# A minibinder against MraZ, one mutant at a time

The starting design was a 74-residue, three-helix minibinder that sat against a helix near the C-terminus of its target, the transcriptional regulator MraZ from Rhodosalinus. All structures and binding effects here were computed, and would take experiments to confirm.

Target sequence: MGVTFRGESLHKVDSKGRVSIPAGFRRVLEAGDPDCSPGQPPRVAVAYGDRSGRRLECFTIDEMNALGARIRSLPRKDPRREPLTELYVRNVVELTLDDNGRIVLGQALRAPFAIEGEARFVAELDHFEIWSPEKYADKQARIEAVLEEMDQADDPLALLDDVPDPEA

Starting design: SKKQVEASVKAQELLYEARRVRKRGGSSKEYIKMLEDILAFAEKNNLSDGIKEGVLRIIAIAKRREKERQERLQ

Predicted complex (target, then binder):
């Protein structure tokens, strides 16, 4: 079912930080929010912990809860527990979409990530990311170099030939 | 700046177009020329080192493959 994010798009960000969520992304946020109903807009969980300031990571409420459950399942002394808690439990804000499908990215979220005037929305299947357009163009140039280096002249899906098909 | 953001987005679009031309049967010489024009655009607009380095890497790969192809034909 359409429970995954797909696509990318560029959106204007106004002076208050208001930005429209892509329509396809809004449907996924609605499907993944247990409290969403007529008259109750969906929420998005925004993880802002990336110390490099590359992108905001955005999750449905259901996916954020599932991620939290996985972190909780780690042994108490597991060295992965504290850094994952910091990045995906503590450094998270929930934002509610307004009646027009927009969220407000406060200045504290925008400044470290260089988001001003425009933002690039990028799907990552089970979540999406918000990038400054300049930083995303930088990442895309690196992706294009990787694609150029790989021998994919015929069929890029052949890269999955040695990956088990979960539905086979 | 707004102008630099717009130029960064344009460079991304130009890279997409160059690769589409190449994959649709465009010559490697045409592809390399398009990439060199993108690099010149990035330099003129003072775009990030990451964009410039990425484009330079793509050019180097494309030129290496064209040289290898010509050597095989001899």

The target helix mixed acidic side chains with small alanines. From the binder's first helix, V5, S8, Q12, L15 and R19 rested on target P133, E134, Q140, A141 and L147, respectively. From its third, I51, R57, I58 and I61 lay along the stretch from target A137 to E149. Binder R19, Y31 and R65 converged on target E148.

## Y31L

Modelling Y31L suggested essentially unchanged binding, so the starting sequence remained the working design. The tyrosine in helix 2 had hydrogen-bonded to target E148 and packed against it, whereas leucine hardly reached it. Binder R19 also lost its salt bridge to E148, but R22 gained contact there, perhaps compensating.

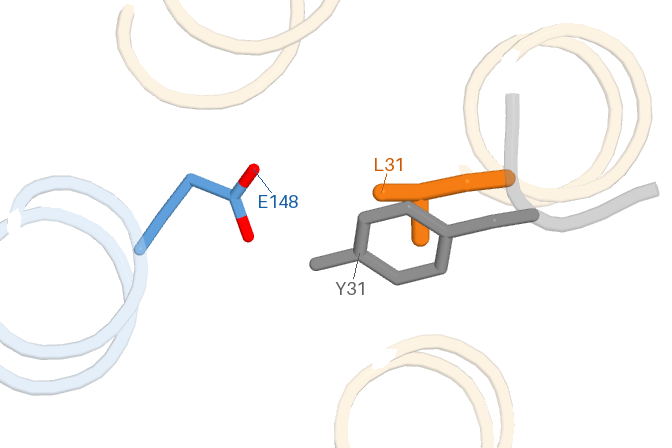
Y31L beside target E148, with the old side chain in gray, the new one in orange and the target in blue. Only one of the repeated predictions is pictured each time, with dashes for its possible hydrogen bonds; the text follows the consensus of the predictions, so the two can differ.

## G50L and R65Q

In predicted binding, G50L with R65Q was a large step backward. In helix 3, G50 had grazed target D138 and A141, while R65 had salt-bridged E148 and hydrogen-bonded to the backbone of E148 and E149. The mutant could not be placed reliably. Added bulk, lost charge or both could have been responsible.

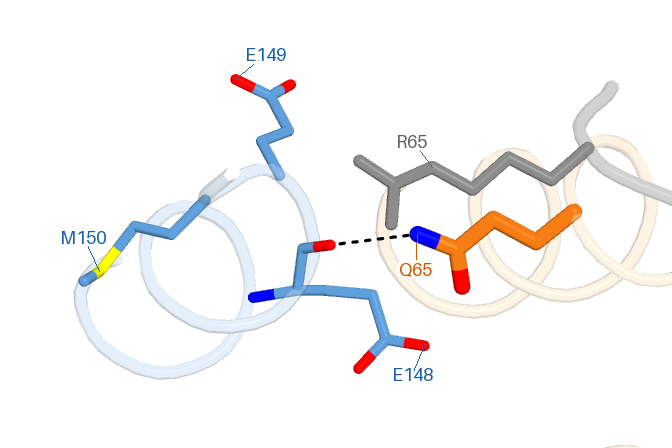
R65Q with target E148, E149 and M150.

## Y16Q and E43K

The binder carrying Y16Q and E43K was predicted to outperform the working design, and replaced it. In helix 1, tyrosine and glutamine alike only brushed target Q140 and E144, with glutamine also skimming target E8. Position 43, in helix 2, made no lasting contact either way. Lysine may have suited the acidic target's overall charge, but the contacts did not explain the gain, and neither substitution was tested alone.

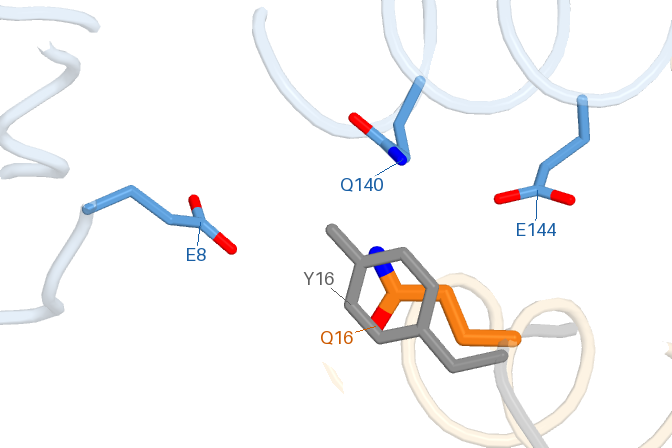
Y16Q with target E8, Q140 and E144.

## L15A

Modelling L15A suggested much poorer binding. This helix 1 leucine had covered target A141, and the mutant had no dependable binding position. A target alanine projects very little, so its partner probably had to supply the reach and nonpolar surface.

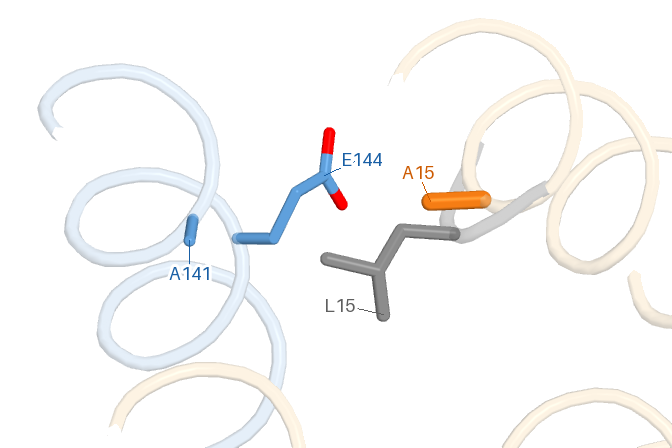
L15A with target A141 and E144.

## S8Q

For computed binding, S8Q was a major setback. The small serine in helix 1 had nestled against target E134, and with glutamine no convincing complex emerged. The longer side chain may not have fitted where the helices ran close together.

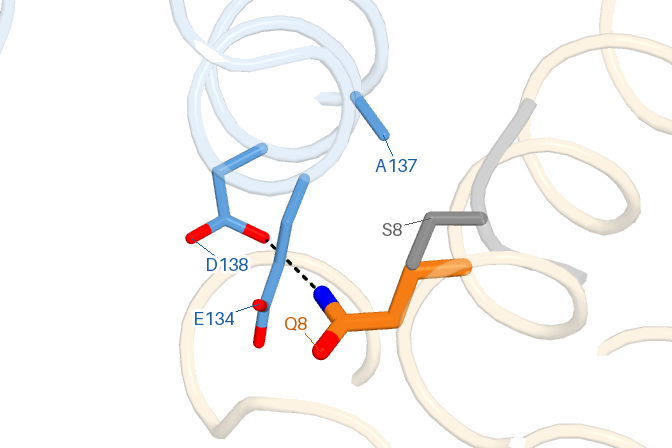
S8Q with target E134, A137 and D138.

## Q4R

With Q4R, the binder surpassed the working design in predicted binding, and the substitution was kept. Both side chains, near the start of helix 1, made only glancing contact with target E134. Attraction between arginine and that glutamate was a plausible reason, although no salt bridge appeared at this stage.

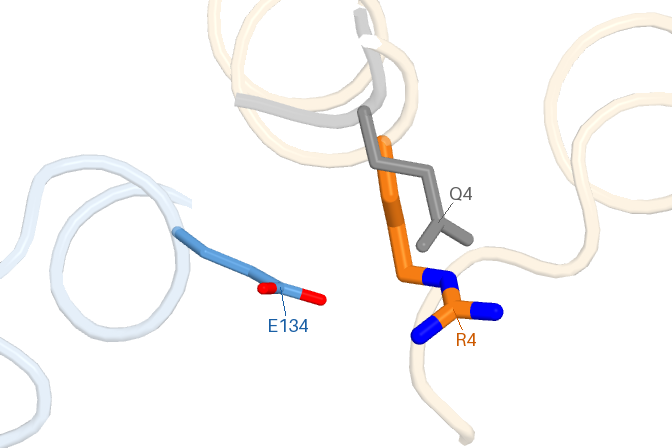
Q4R with target E134.

## Q12D and I51Y

The calculations for Q12D with I51Y pointed to far weaker binding. In helix 1, position 12 traded packing against target Q140 for a salt bridge to R120. In helix 3, tyrosine kept isoleucine's contacts with target A137 and D138 and added A141. Binder R19 and K23 lost salt bridges to target D151, while R19 gained one to E144 and binder R65 met D151.

The new contacts may have hidden the cost of an aspartate near an acidic surface, or of a bulky ring in a tight space. The two effects could not be separated.

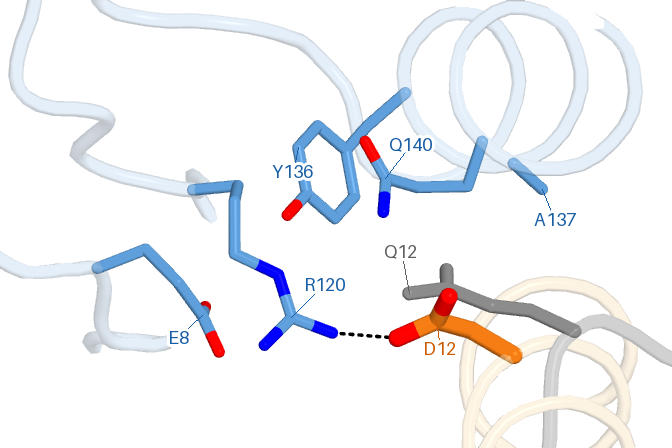
Q12D with target E8, R120, Y136, A137 and Q140.

## I51K

In terms of predicted binding, I51K fell far behind the working design. Isoleucine had packed against target A137 and D138, and the lysine mutant could not be confidently positioned. Despite the nearby aspartate, this spot seemed to need nonpolar packing more than positive charge.

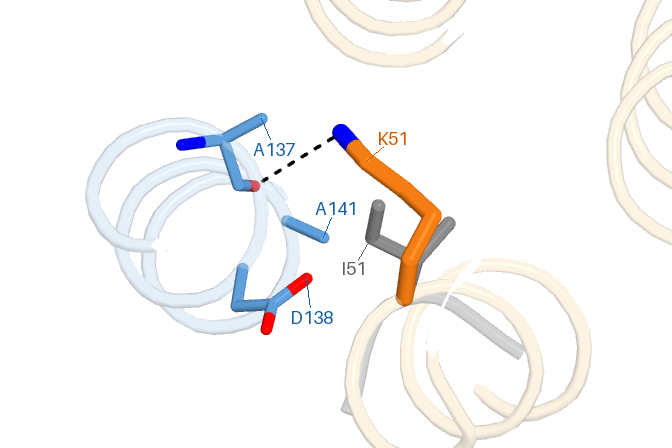
I51K with target A137, D138 and A141.

## G54L

The G54L mutant was computed to bind far less well than the working design. This helix 3 glycine had lightly touched target A141 and A145, and leucine left the docking uncertain. Having no side chain here probably let the helices approach closely.

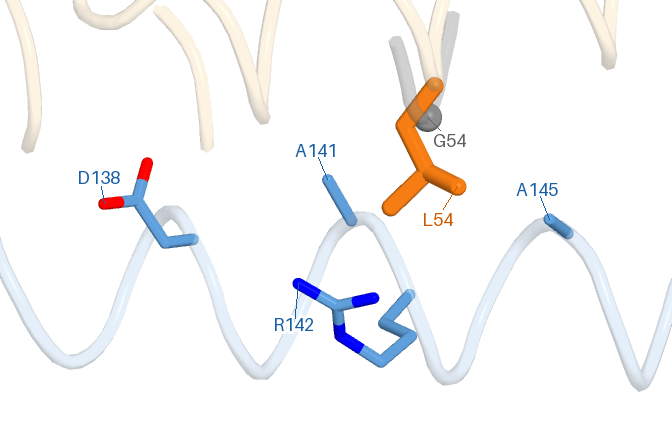
G54L with target D138, A141, R142 and A145.

## R19V and I51S

Modelling R19V with I51S indicated a steep loss of binding. Binder R19 had packed against target L147, hydrogen-bonded to its backbone and salt-bridged E148 and D151, while I51 had covered target A137 and D138. No reliable arrangement was found for the mutant. Valine removed a charge and serine removed nonpolar surface, and either might have caused the drop.

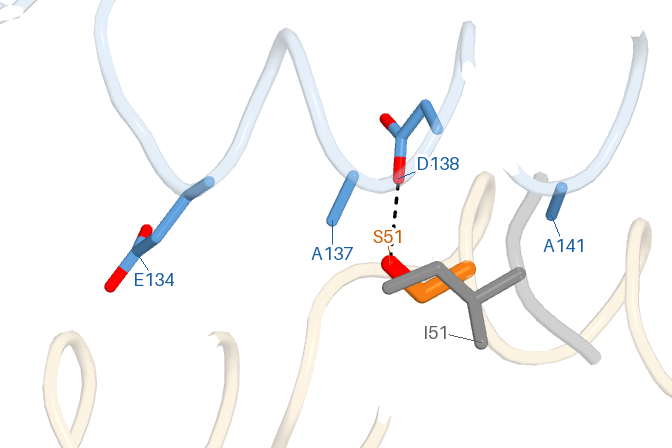
I51S with target E134, A137, D138 and A141.

## I51L

In predicted affinity, I51L was a step backward. Leucine still packed against target A137, but met D138 through a backbone hydrogen bond instead of packing, and binder R19 lost its bridge to target D151. Because leucine and isoleucine are the same size, the position of the branch apparently mattered.

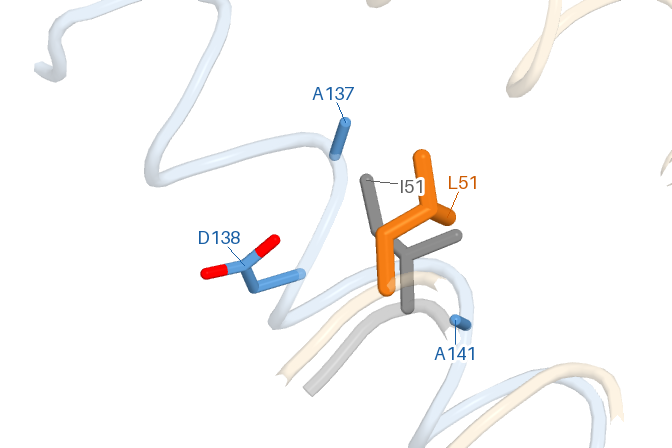
I51L with target A137, D138 and A141.

## L15S

Carrying L15S, the binder fell far short of the working design in predicted binding. Leucine had by then been resting on both target A141 and E144, and serine gave no trustworthy placement. As with alanine, the likely cause was a side chain too short to fill the space.

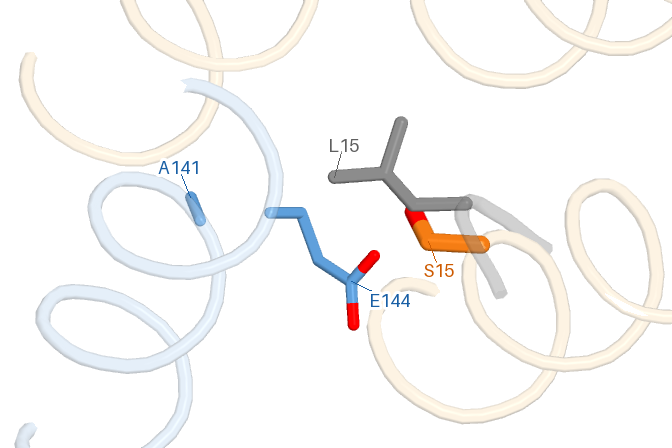
L15S with target A141 and E144.

## S48V

The prediction for S48V was poorer binding. Serine, in the loop before helix 3, had hydrogen-bonded to target D138. Valine instead packed against E134 and D138, and binder R19 lost its bridge to target D151. Nonpolar contact was probably a poor exchange for a hydroxyl beside these acids.

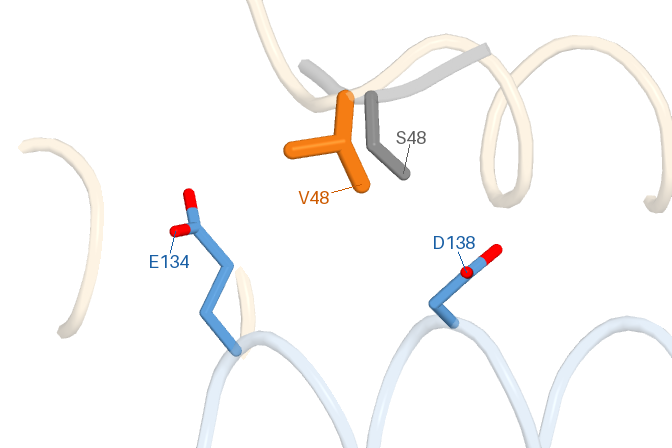
S48V with target E134 and D138.

## Q12R

In computed binding, Q12R was a large step down. Arginine kept the packing against target Q140 and formed a salt bridge with target E8, but came close to the positively charged target R120. Contacts around target E144 and D151 shifted as they had with Q12D and I51Y. Repulsion from R120 may have outweighed the new bridge.

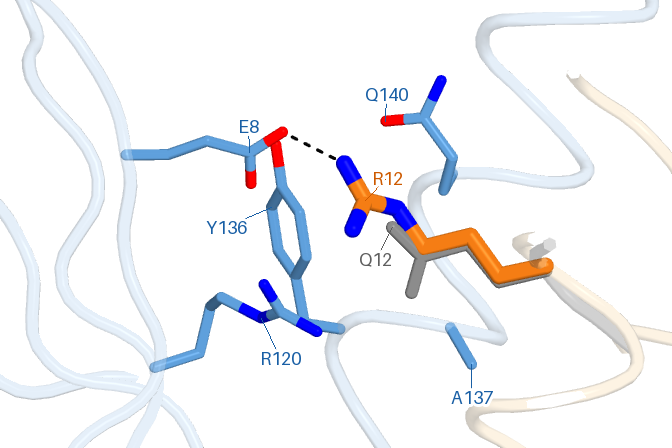
Q12R with target E8, R120, Y136, A137 and Q140.

## S8Q with R4 in place

The binder carrying S8Q, this time on top of Q4R, was expected to bind much more weakly than the working design. Serine had still sat against target E134, and glutamine again left the complex unresolved, consistent with limited room.

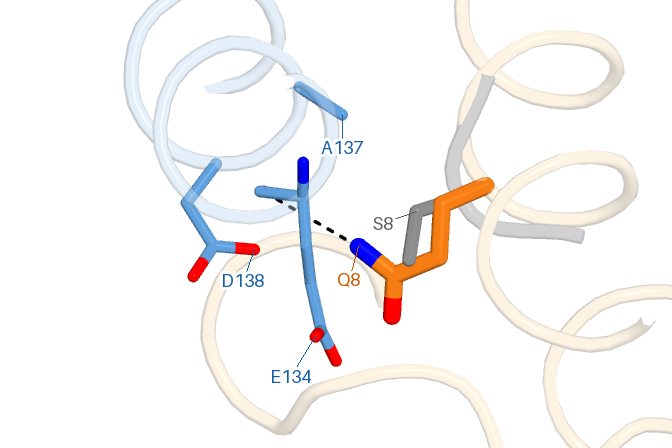
S8Q with target E134, A137 and D138.

## R22Q

Modelling R22Q suggested weaker binding. This helix 1 arginine had formed salt bridges with target E148 and D151, whereas glutamine held no persistent contact. Shorter and neutral, it presumably lacked the reach and charge for this acidic patch.

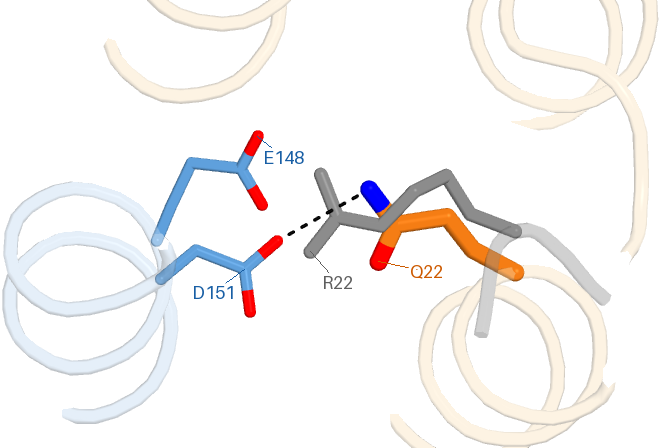
R22Q with target E148 and D151.

## Q12V

In predicted binding, Q12V was a large improvement, and it joined the working design. Valine retained glutamine's packing against target Q140 and added A137. Binder Q16 now packed against and hydrogen-bonded to target E144, and R65 reached target D151. A compact nonpolar side chain seemed to suit the alanine's methyl group while putting no charge between target E8 and R120.

Binder R19 and K23 lost their bridges to D151, as in both other position 12 mutants, so that loss alone was unlikely to explain those earlier drops.

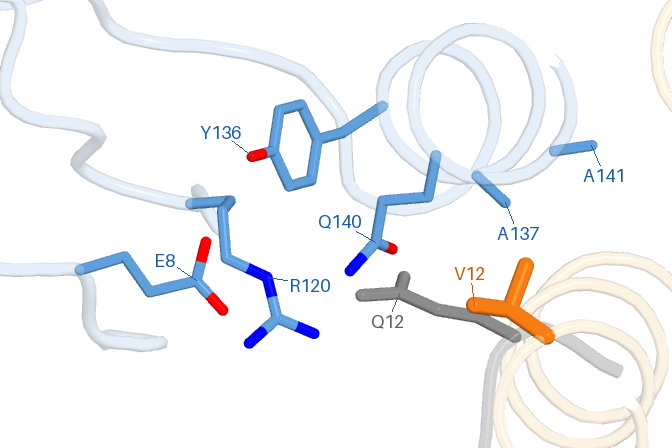
Q12V with target E8, R120, Y136, A137, Q140 and A141.

## The final design

The best design combined Q4R, Q12V, Y16Q and E43K, and was predicted to bind far better than the start. Its interface was modelled with confidence, and included a salt bridge from binder R4 to target E134.

Final sequence: SKKRVEASVKAVELLQEARRVRKRGGSSKEYIKMLEDILAFAKKNNLSDGIKEGVLRIIAIAKRREKERQERLQ

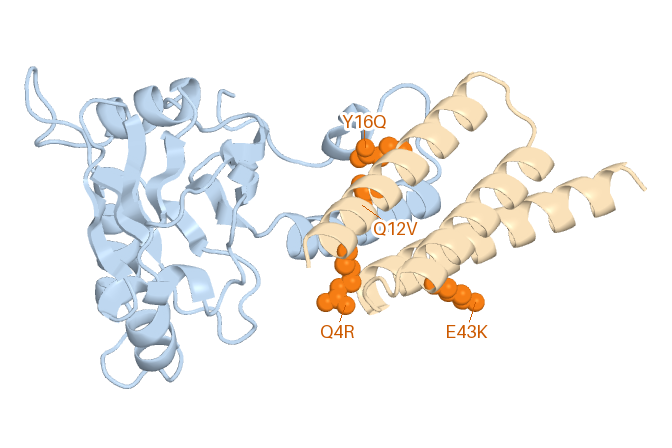
The final complex, with the target in pale blue, the binder in pale orange and the side chains changed from the start as orange spheres.

## What this target wants from a binder

The predictions favored closely fitted nonpolar side chains over target A137 and A141: valine at binder position 12, leucine at 15 and isoleucine at 51. Around them, they favored small residues, with serine at 8, glycine at 54 and a serine at 48 to hydrogen-bond with target D138. Binder I58 and I61 extended the packing but were never varied.

At the acidic ends of the site, the predictions favored arginine at binder position 4, near target E134, and at 22, near E148. Binder R19 and R65 also bridged to E148, although they, like positions 16 and 43, were changed only alongside another residue.

The changes to avoid, on these predictions, were shrinking binder position 15, adding bulk at 8 or 54, removing the hydroxyl at 48 or the charge at 22, and placing positive charge at 12 or 51, even with a target acid close by.